The binder covered a largely helical patch of WDR19 from Protostomia, where leucine, isoleucine and aromatic side chains lay between polar and charged residues. It was a 65-residue minibinder that met this surface mainly with its first and third helices.

Target sequence: MGETDGMPKDAKYLFRLYMALKQYPEAARTAIIIAREEQNAGQYRNAHDVLFNMYEELRKEGIKVPVDMQNNLMILHSYMLVKQHARKGQHLIAARLLIRVANNISKFPSRKFLSLIAAFISICSP

Starting binder: SIEDLSNDELIERMAETSIEAKNTSSPDERRALIAELERLLRQYKKNGGDLEVQFLMHIIIAILR

The two are predicted to dock like this:
């Protein structure tokens, strides 16, 4: 259960309103905010779906999709694949995807992040 | 105290606590360890910790539950 004082709910309605008014920069900014909030709550599928819906709407209107939105979609999709591989016990595949995602975010994944990946592999192994 | 830990120390604690939660046979102890992971992750987020660490910890917690 997320914040219910209408901040996420208001943002979803605002997104729809901006799309109806064809105010696409505002709609995109709103979608990014919603996705960030969902990502902070650990709801990566919700974050992905919000951005994907915005991506599809922009494409339908022939509007150039912001590069940041495309990058966030690729990262969120990769996170969903990591979760799927982890559930199937395919932890080495999941670990390789995690490293690829980290390289897209930073140039040198920290030693501590790599040690956390090692813990993840241990947790996933029988 | 958890608020005094650096981000690197938080990651070390999360890794250690995750392994402990995997290895315990006590459901009550596992729930307590998962709650501790959630506290550590919240502090890491407050500190502006790396998004890839946050994502991996959400996966780990989901697996441990």
């Amino acid at each position: 259960m997320g914040e219910t004082d209408g901040m996420p709910k208001d943002a979803k309605y605002l997104f729809r309103l901006y799309m109806a008014l064809k105010q696409y920069p505002e709609a995109a900014r709103t979608a990014i905010i919603i996705a960030r909030e969902e990502q902070n709550a650990g709801q990566y599928r919700n974050a992905h779906d919000v951005l994907f819906n915005m991506y599809e709407e922009l494409r339908k209107e022939g509007i150039k999709v912001p590069v940041d939105m495309q990058n966030n979609l690729m990262i969120l999709h990769s996170y969903m694949l990591v979760k799927q591989h982890a559930r199937k016990g395919q932890h080495l595949i999941a670990a390789r995807l995690l490293i690829r995602v980290a390289n897209n975010i930073s140039k040198f994944p920290s030693r501590k992040f790599l040690s956390l990946i090692a813990a993840f592999i241990s947790i996933c192994s029988p | 105290s958890i608020e005094d830990l650096s981000n690197d120390e938080l990651i070390e604690r999360m890794a250690e606590t995750s392994i402990e939660a995997k290895n315990t046979s006590s459901p009550d102890e596992r729930r307590a360890l998962i709650a501790e992971l959630e506290r550590l992750l919240r502090q890491y987020k407050k500190n502006g910790g790396d998004l890839e660490v946050q994502f991996l910890m959400h996966i780990i917690i989901a697996i441990l539950r």

Nothing was measured in a lab: every structure was computed, and every effect was called from the predicted interface. Each step altered the working design, the best binder so far, and was compared with it. All substitutions were in the binder.

## Step 1: D8E and I11N

In helix 1, D8 lay against the target's K112, and I11 against K112 and L116. In the D8E/I11N variant, the predicted interaction was greatly weakened, and the pair was discarded. No reliable pose emerged. Polar asparagine may have suited that leucine poorly, but the two substitutions could not be judged separately.

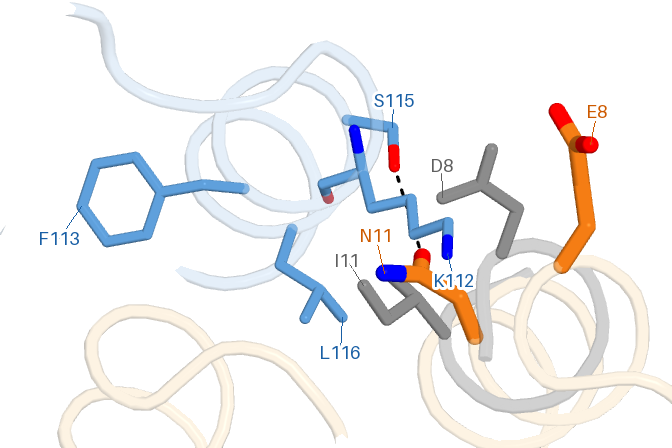
D8E and I11N near the target's K112, F113, S115 and L116, with old side chains gray, new ones orange and target residues blue. Each close-up shows one of several predicted models, with close polar atoms joined by dashes; some don't hold up in repeat predictions, and the text doesn't count them.

## Step 2: L37A and A62S

Neither L37 in helix 2 nor A62 in helix 3 touched the target consistently. The computed verdict on L37A with A62S was neutral, so the working design stood. Both positions stayed out of steady contact, which probably explained the tolerance.

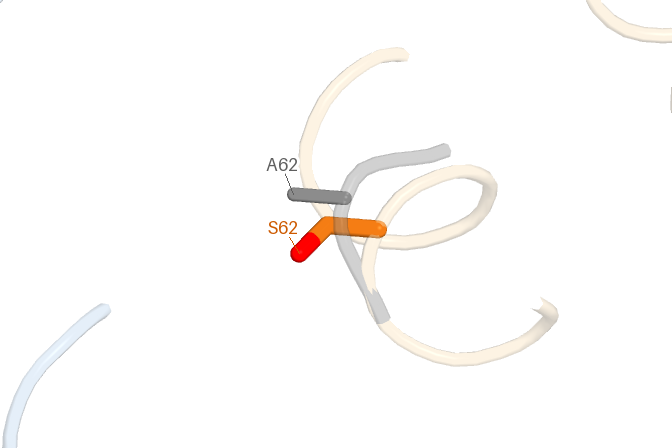
A62S, with no target residue close enough to be drawn.

## Step 3: H58R

H58 in helix 3 rested on the target's G42 and Y44 and hydrogen-bonded to Y44. Introducing H58R left predicted affinity about the same, and histidine stayed. Arginine reproduced these contacts, suggesting that another hydrogen-bond donor could serve here.

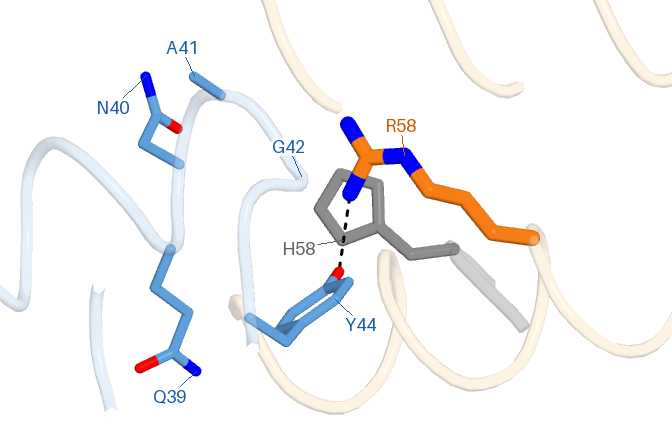
H58R beside the target's Q39, N40, A41, G42 and Y44.

## Step 4: I11E and F55Y

I11 touched the target's K112 and L116, while F55 in helix 3 nestled among its Y44, Y79, V82 and L98. Relative to the working design, I11E with F55Y sharply weakened the modelled association and was dropped. The binder could not be placed with confidence. Each substitution brought polarity to a hydrophobic contact, so either might have been responsible.

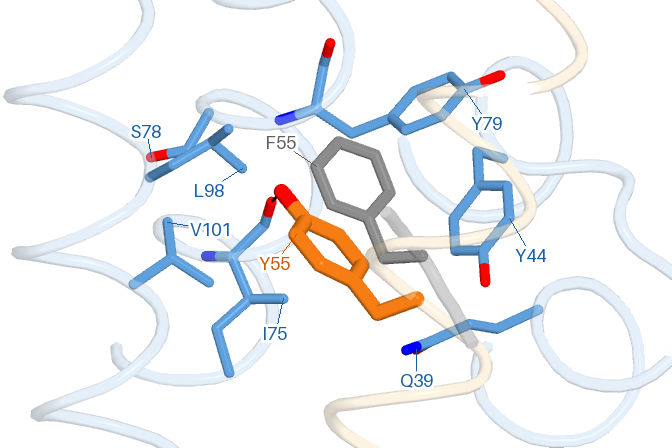
F55Y among target residues including Y44, Y79 and L98.

## Step 5: F55Y and I59Y

F55 and I59, a helical turn apart, shared the target's V82. Together, F55Y and I59Y pushed predicted binding far downward, and neither was kept. Again the pose was uncertain. Two tyrosines may have crowded the site, and F55Y became a suspect, though it was never tested alone.

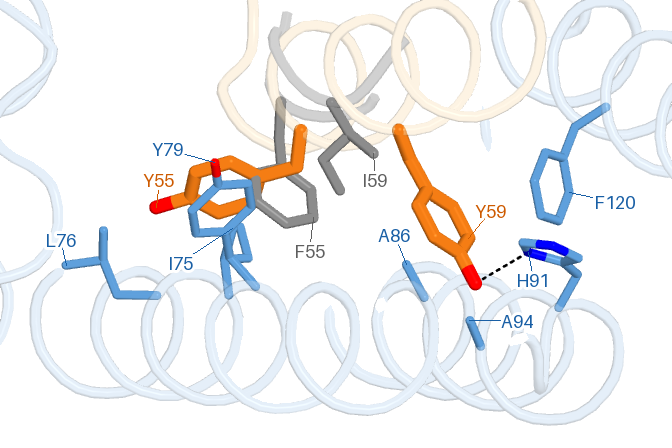
F55Y and I59Y near target residues including Y79, A86 and F120.

## Step 6: F55I

Here F55, with its contacts to the target's Y44, Y79, V82 and L98, was changed alone. The binder with F55I was predicted to underperform the working design and was set aside. Isoleucine retained only Y79, while the binder's L51 picked up the target's I75 and L76. A smaller, branched side chain apparently could not span the pocket as the ring had.

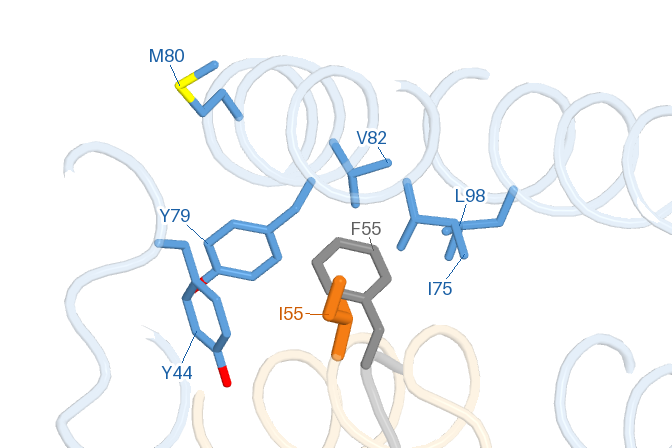
F55I with target residues including Y44, Y79, V82 and L98.

## Step 7: V53T

V53 in helix 3 leaned on the target's F113. In the V53T variant, the predicted interaction was preserved, and the working design remained unchanged. Threonine only grazed F113 and L116. Its valine-like shape may have sufficed at what seemed a minor contact.

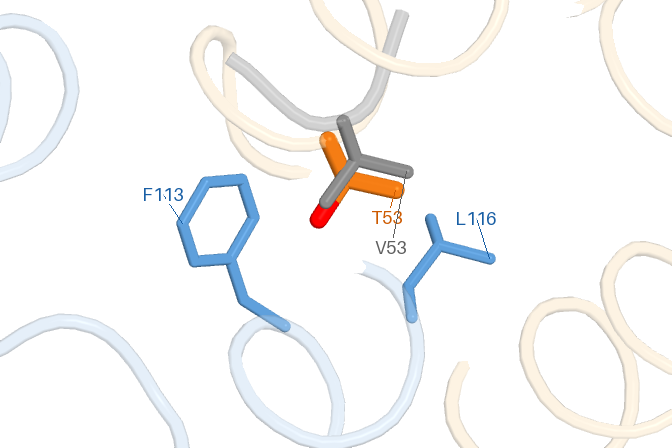
V53T next to the target's F113 and L116.

## Step 8: L51N

L51, near the start of helix 3, brushed the target's Q39 and Y79. The computed verdict on L51N was a gain, and this variant became the working design. Asparagine touched those residues just as lightly, while the binder's distant D8 gained a hydrogen bond to the target's S110. An amide plausibly suited these polar neighbours better, but the local contacts did not explain the gain.

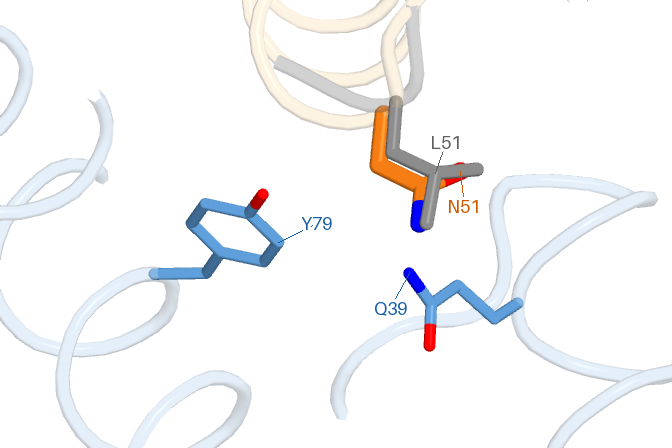
L51N beside the target's Q39 and Y79.

## Step 9: I11A and I63F

I11 met the target's K112 and L116, and I63, late in helix 3, met its F120. Introducing I11A and I63F greatly lowered predicted affinity, so both were rejected. No trustworthy pose was found. Alanine's small size was a possible cause, as I11 had been replaced in two earlier steep losses, but the added phenylalanine could not be ruled out.

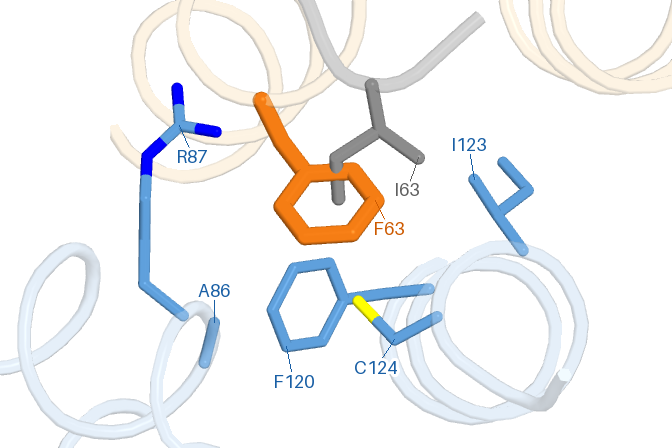
I63F near the target's A86, R87, F120, I123 and C124.

## Step 10: H58F

In the working design, H58 sat against the target's G42 and Y44. By comparison, H58F severely weakened the modelled association and was not retained. The pose shifted, bringing phenylalanine onto the target's K83 and A86, and the binder's K45 lost its hydrogen bond to the backbone of the target's N40. Since arginine had been tolerated, this position seemed to need polarity more than a ring.

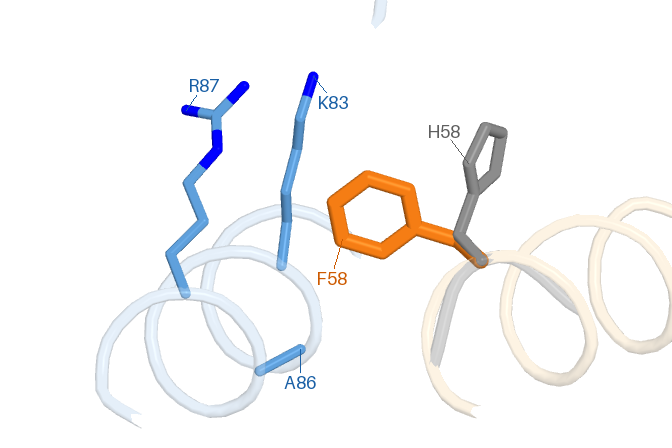
H58F near the target's K83, A86 and R87, with the old binder laid onto the new pose.

## Step 11: L56M

L56, in the middle of helix 3, fitted among the target's L98, L116, I117 and F120. L56M drove predicted binding steeply downward, and leucine stayed. Methionine reached all of these and F113 too, but the binder's V53, I60 and I63 each lost a hydrophobic contact. A different shape in this pocket may have unsettled the rest of the helix.

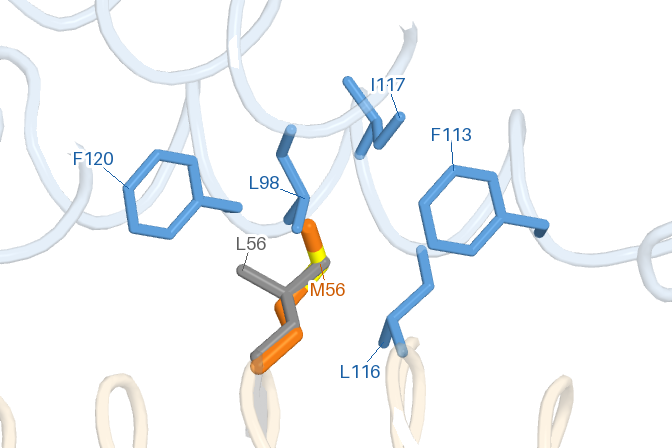
L56M among the target's L98, F113, L116, I117 and F120.

## Step 12: I11R and E52Q

I11 lay on the target's K112 and L116, and E52 in helix 3 on its A102 and F113. The binder with I11R and E52Q fell far short of the working design in predicted binding and was abandoned. In a shifted pose, arginine moved to the target's S110 and F113, while glutamine touched its F108 and hydrogen-bonded to Y79. The binder's D8, K22 and K45 lost hydrogen bonds. Repulsion between arginine and the target's K112 might have contributed, though neither substitution was isolated.

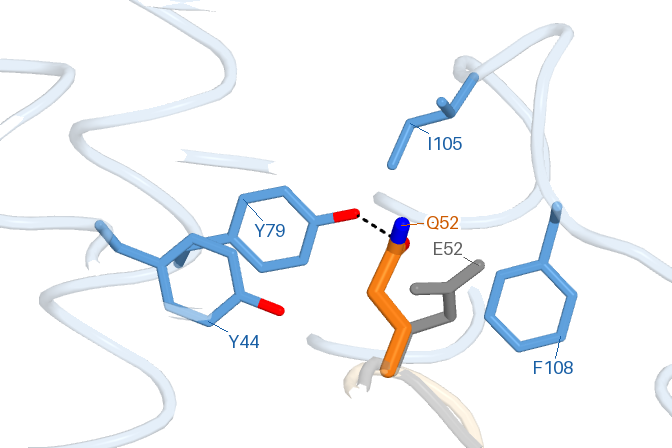
E52Q near the target's Y44, Y79, I105 and F108, with the old binder laid onto the new pose.

## Step 13: I19S

I19 in helix 1 covered the target's A119. In the I19S variant, the predicted interaction was much weaker, and the substitution was discarded. Serine left A119 and scarcely reached the target's I123. Because alanine offers only a methyl group, the binder probably had to supply the hydrophobic bulk here.

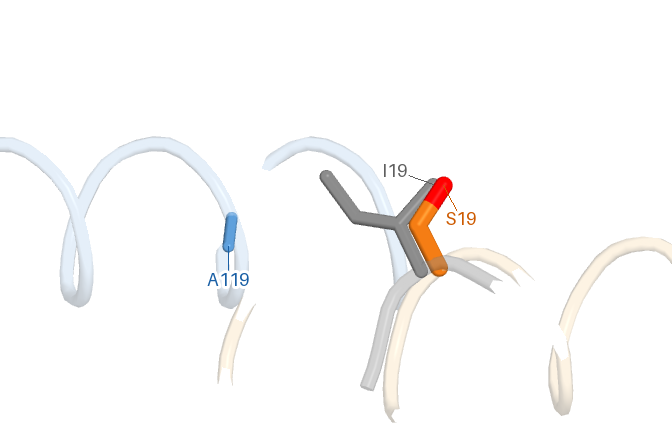
I19S opposite the target's A119.

## Step 14: E52P and I63Y

Toward opposite ends of helix 3, E52 touched the target's A102 and F113, and I63 its F120. The computed verdict on E52P with I63Y was a gain, and both joined L51N in the working design. Proline kept glutamate's partners and added the target's I105, while tyrosine settled on its I123 and C124. The binder's N51 now hydrogen-bonded to the target's Q39 and Y79.

Proline often fits a helix's first turn, and here it removed a charge from a hydrophobic patch, while tyrosine offered a broad ring for packing. Either or both could have produced the gain.

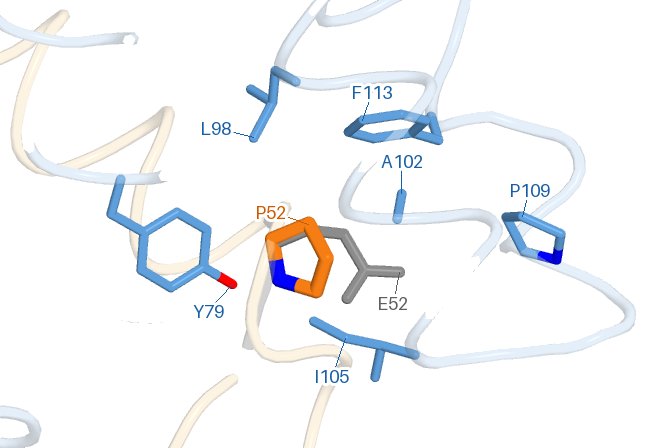
E52P among target residues including A102, I105 and F113.

## Step 15: A15R

A15 in helix 1 made only glancing contact with the target's L116 and A119. Introducing A15R kept predicted affinity about level, so it was not adopted. Arginine lay along the target's S115, L116 and A119, but the binder's D8 and D50 lost their hydrogen bonds to the target's S110. These changes may have cancelled out.

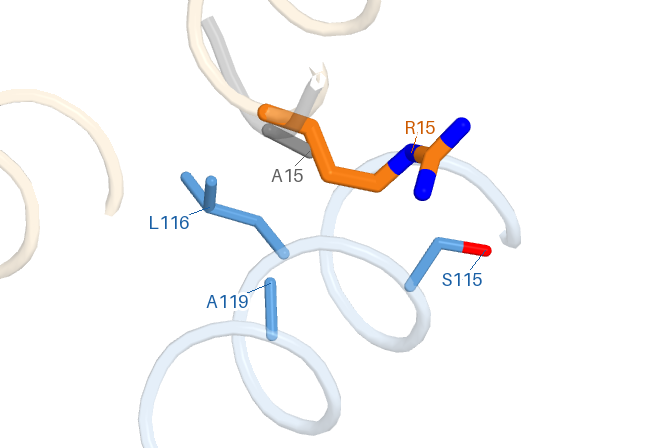
A15R beside the target's S115, L116 and A119.

## Step 16: L56V

L56 still occupied the pocket formed by the target's L98, L116, I117 and F120. Relative to the working design, L56V weakened the modelled association and was dropped. Valine no longer reached I117, and the binder's I60 lost the target's L116. With both a longer and a shorter side chain faring worse, the pocket appeared closely matched to leucine.

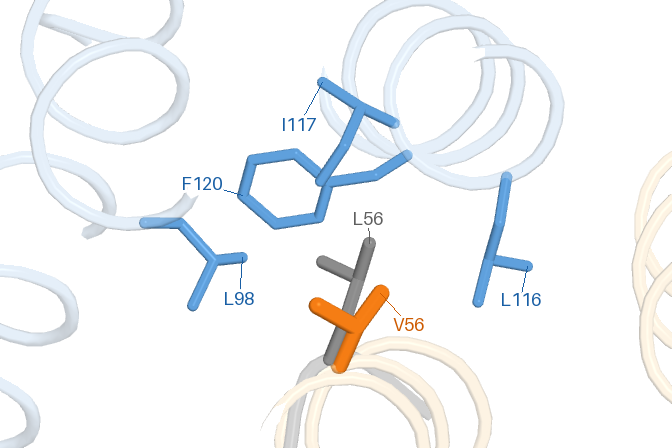
L56V among the target's L98, L116, I117 and F120.

## Step 17: F55L

F55 still bridged the target's Y44, Y79, V82 and L98. F55L moved predicted binding downward, and phenylalanine stayed. Leucine lost L98, although it gained the target's K83 and a hydrogen bond from its own backbone to Y44. The binder's N51 also lost its hydrogen bonds. Isoleucine had missed L98 too, suggesting that the ring's reach mattered.

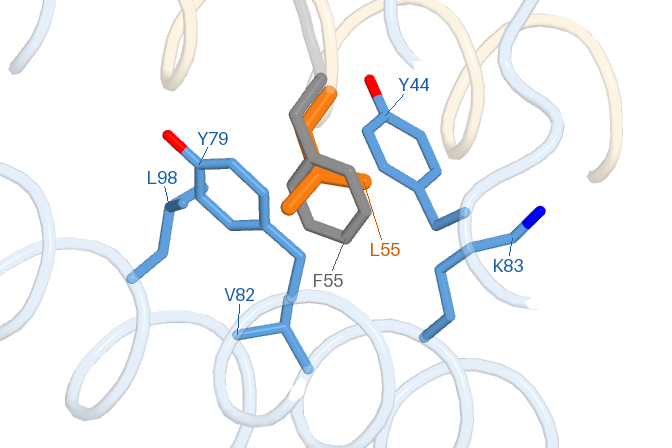
F55L among the target's Y44, Y79, V82, K83 and L98.

## Step 18: K22R and L56I

K22 in helix 1 lay against the target's I123 and hydrogen-bonded to its backbone, while L56 contacted the target's L98, L116, I117 and F120. The binder with K22R and L56I was predicted to underperform the working design by a wide margin and was rejected. Both new residues kept the old partners, and arginine added a hydrogen bond to the backbone of the target's S125. However, the binder's I60 lost the target's L116, as it had with methionine and valine at position 56. That pattern cast suspicion on L56I without clearing K22R.

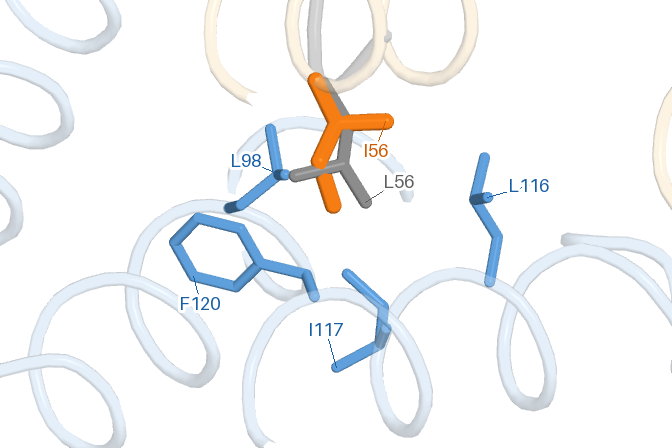
L56I among the target's L98, L116, I117 and F120.

## What the predictions favored

The best design came from step 14 and carried L51N, E52P and I63Y. Its modelled interface was confident, and its predicted binding was far better than the starting binder's.

Final binder: SIEDLSNDELIERMAETSIEAKNTSSPDERRALIAELERLLRQYKKNGGDNPVQFLMHIIIAYLR

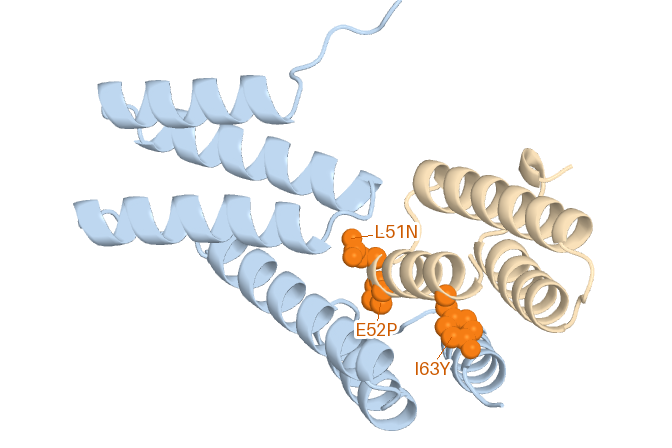
The final complex, with the target pale blue, the binder pale orange and side chains that differ from the start shown as orange spheres.

The predictions favored a closely fitted hydrophobic core on helix 3: phenylalanine at binder position 55, reaching from the target's Y44 to L98, and leucine at 56, against its L116, I117 and F120. On helix 1, they favored hydrophobic bulk at 19 over the target's A119, and probably at 11 beside its L116, although I11 was never changed alone.

Around that core, they favored asparagine at 51, facing the target's Q39 and Y79, and histidine or arginine at 58, beside its G42 and Y44. Proline at 52 and tyrosine at 63, supported only as a pair, covered hydrophobic patches at either end of helix 3.

The computed results argued against smaller aliphatic residues at 55, reshaping the leucine at 56, serine at 19 and phenylalanine at 58. Extra contacts alone, as with methionine at 56 or arginine at 15, did not bring better predicted binding.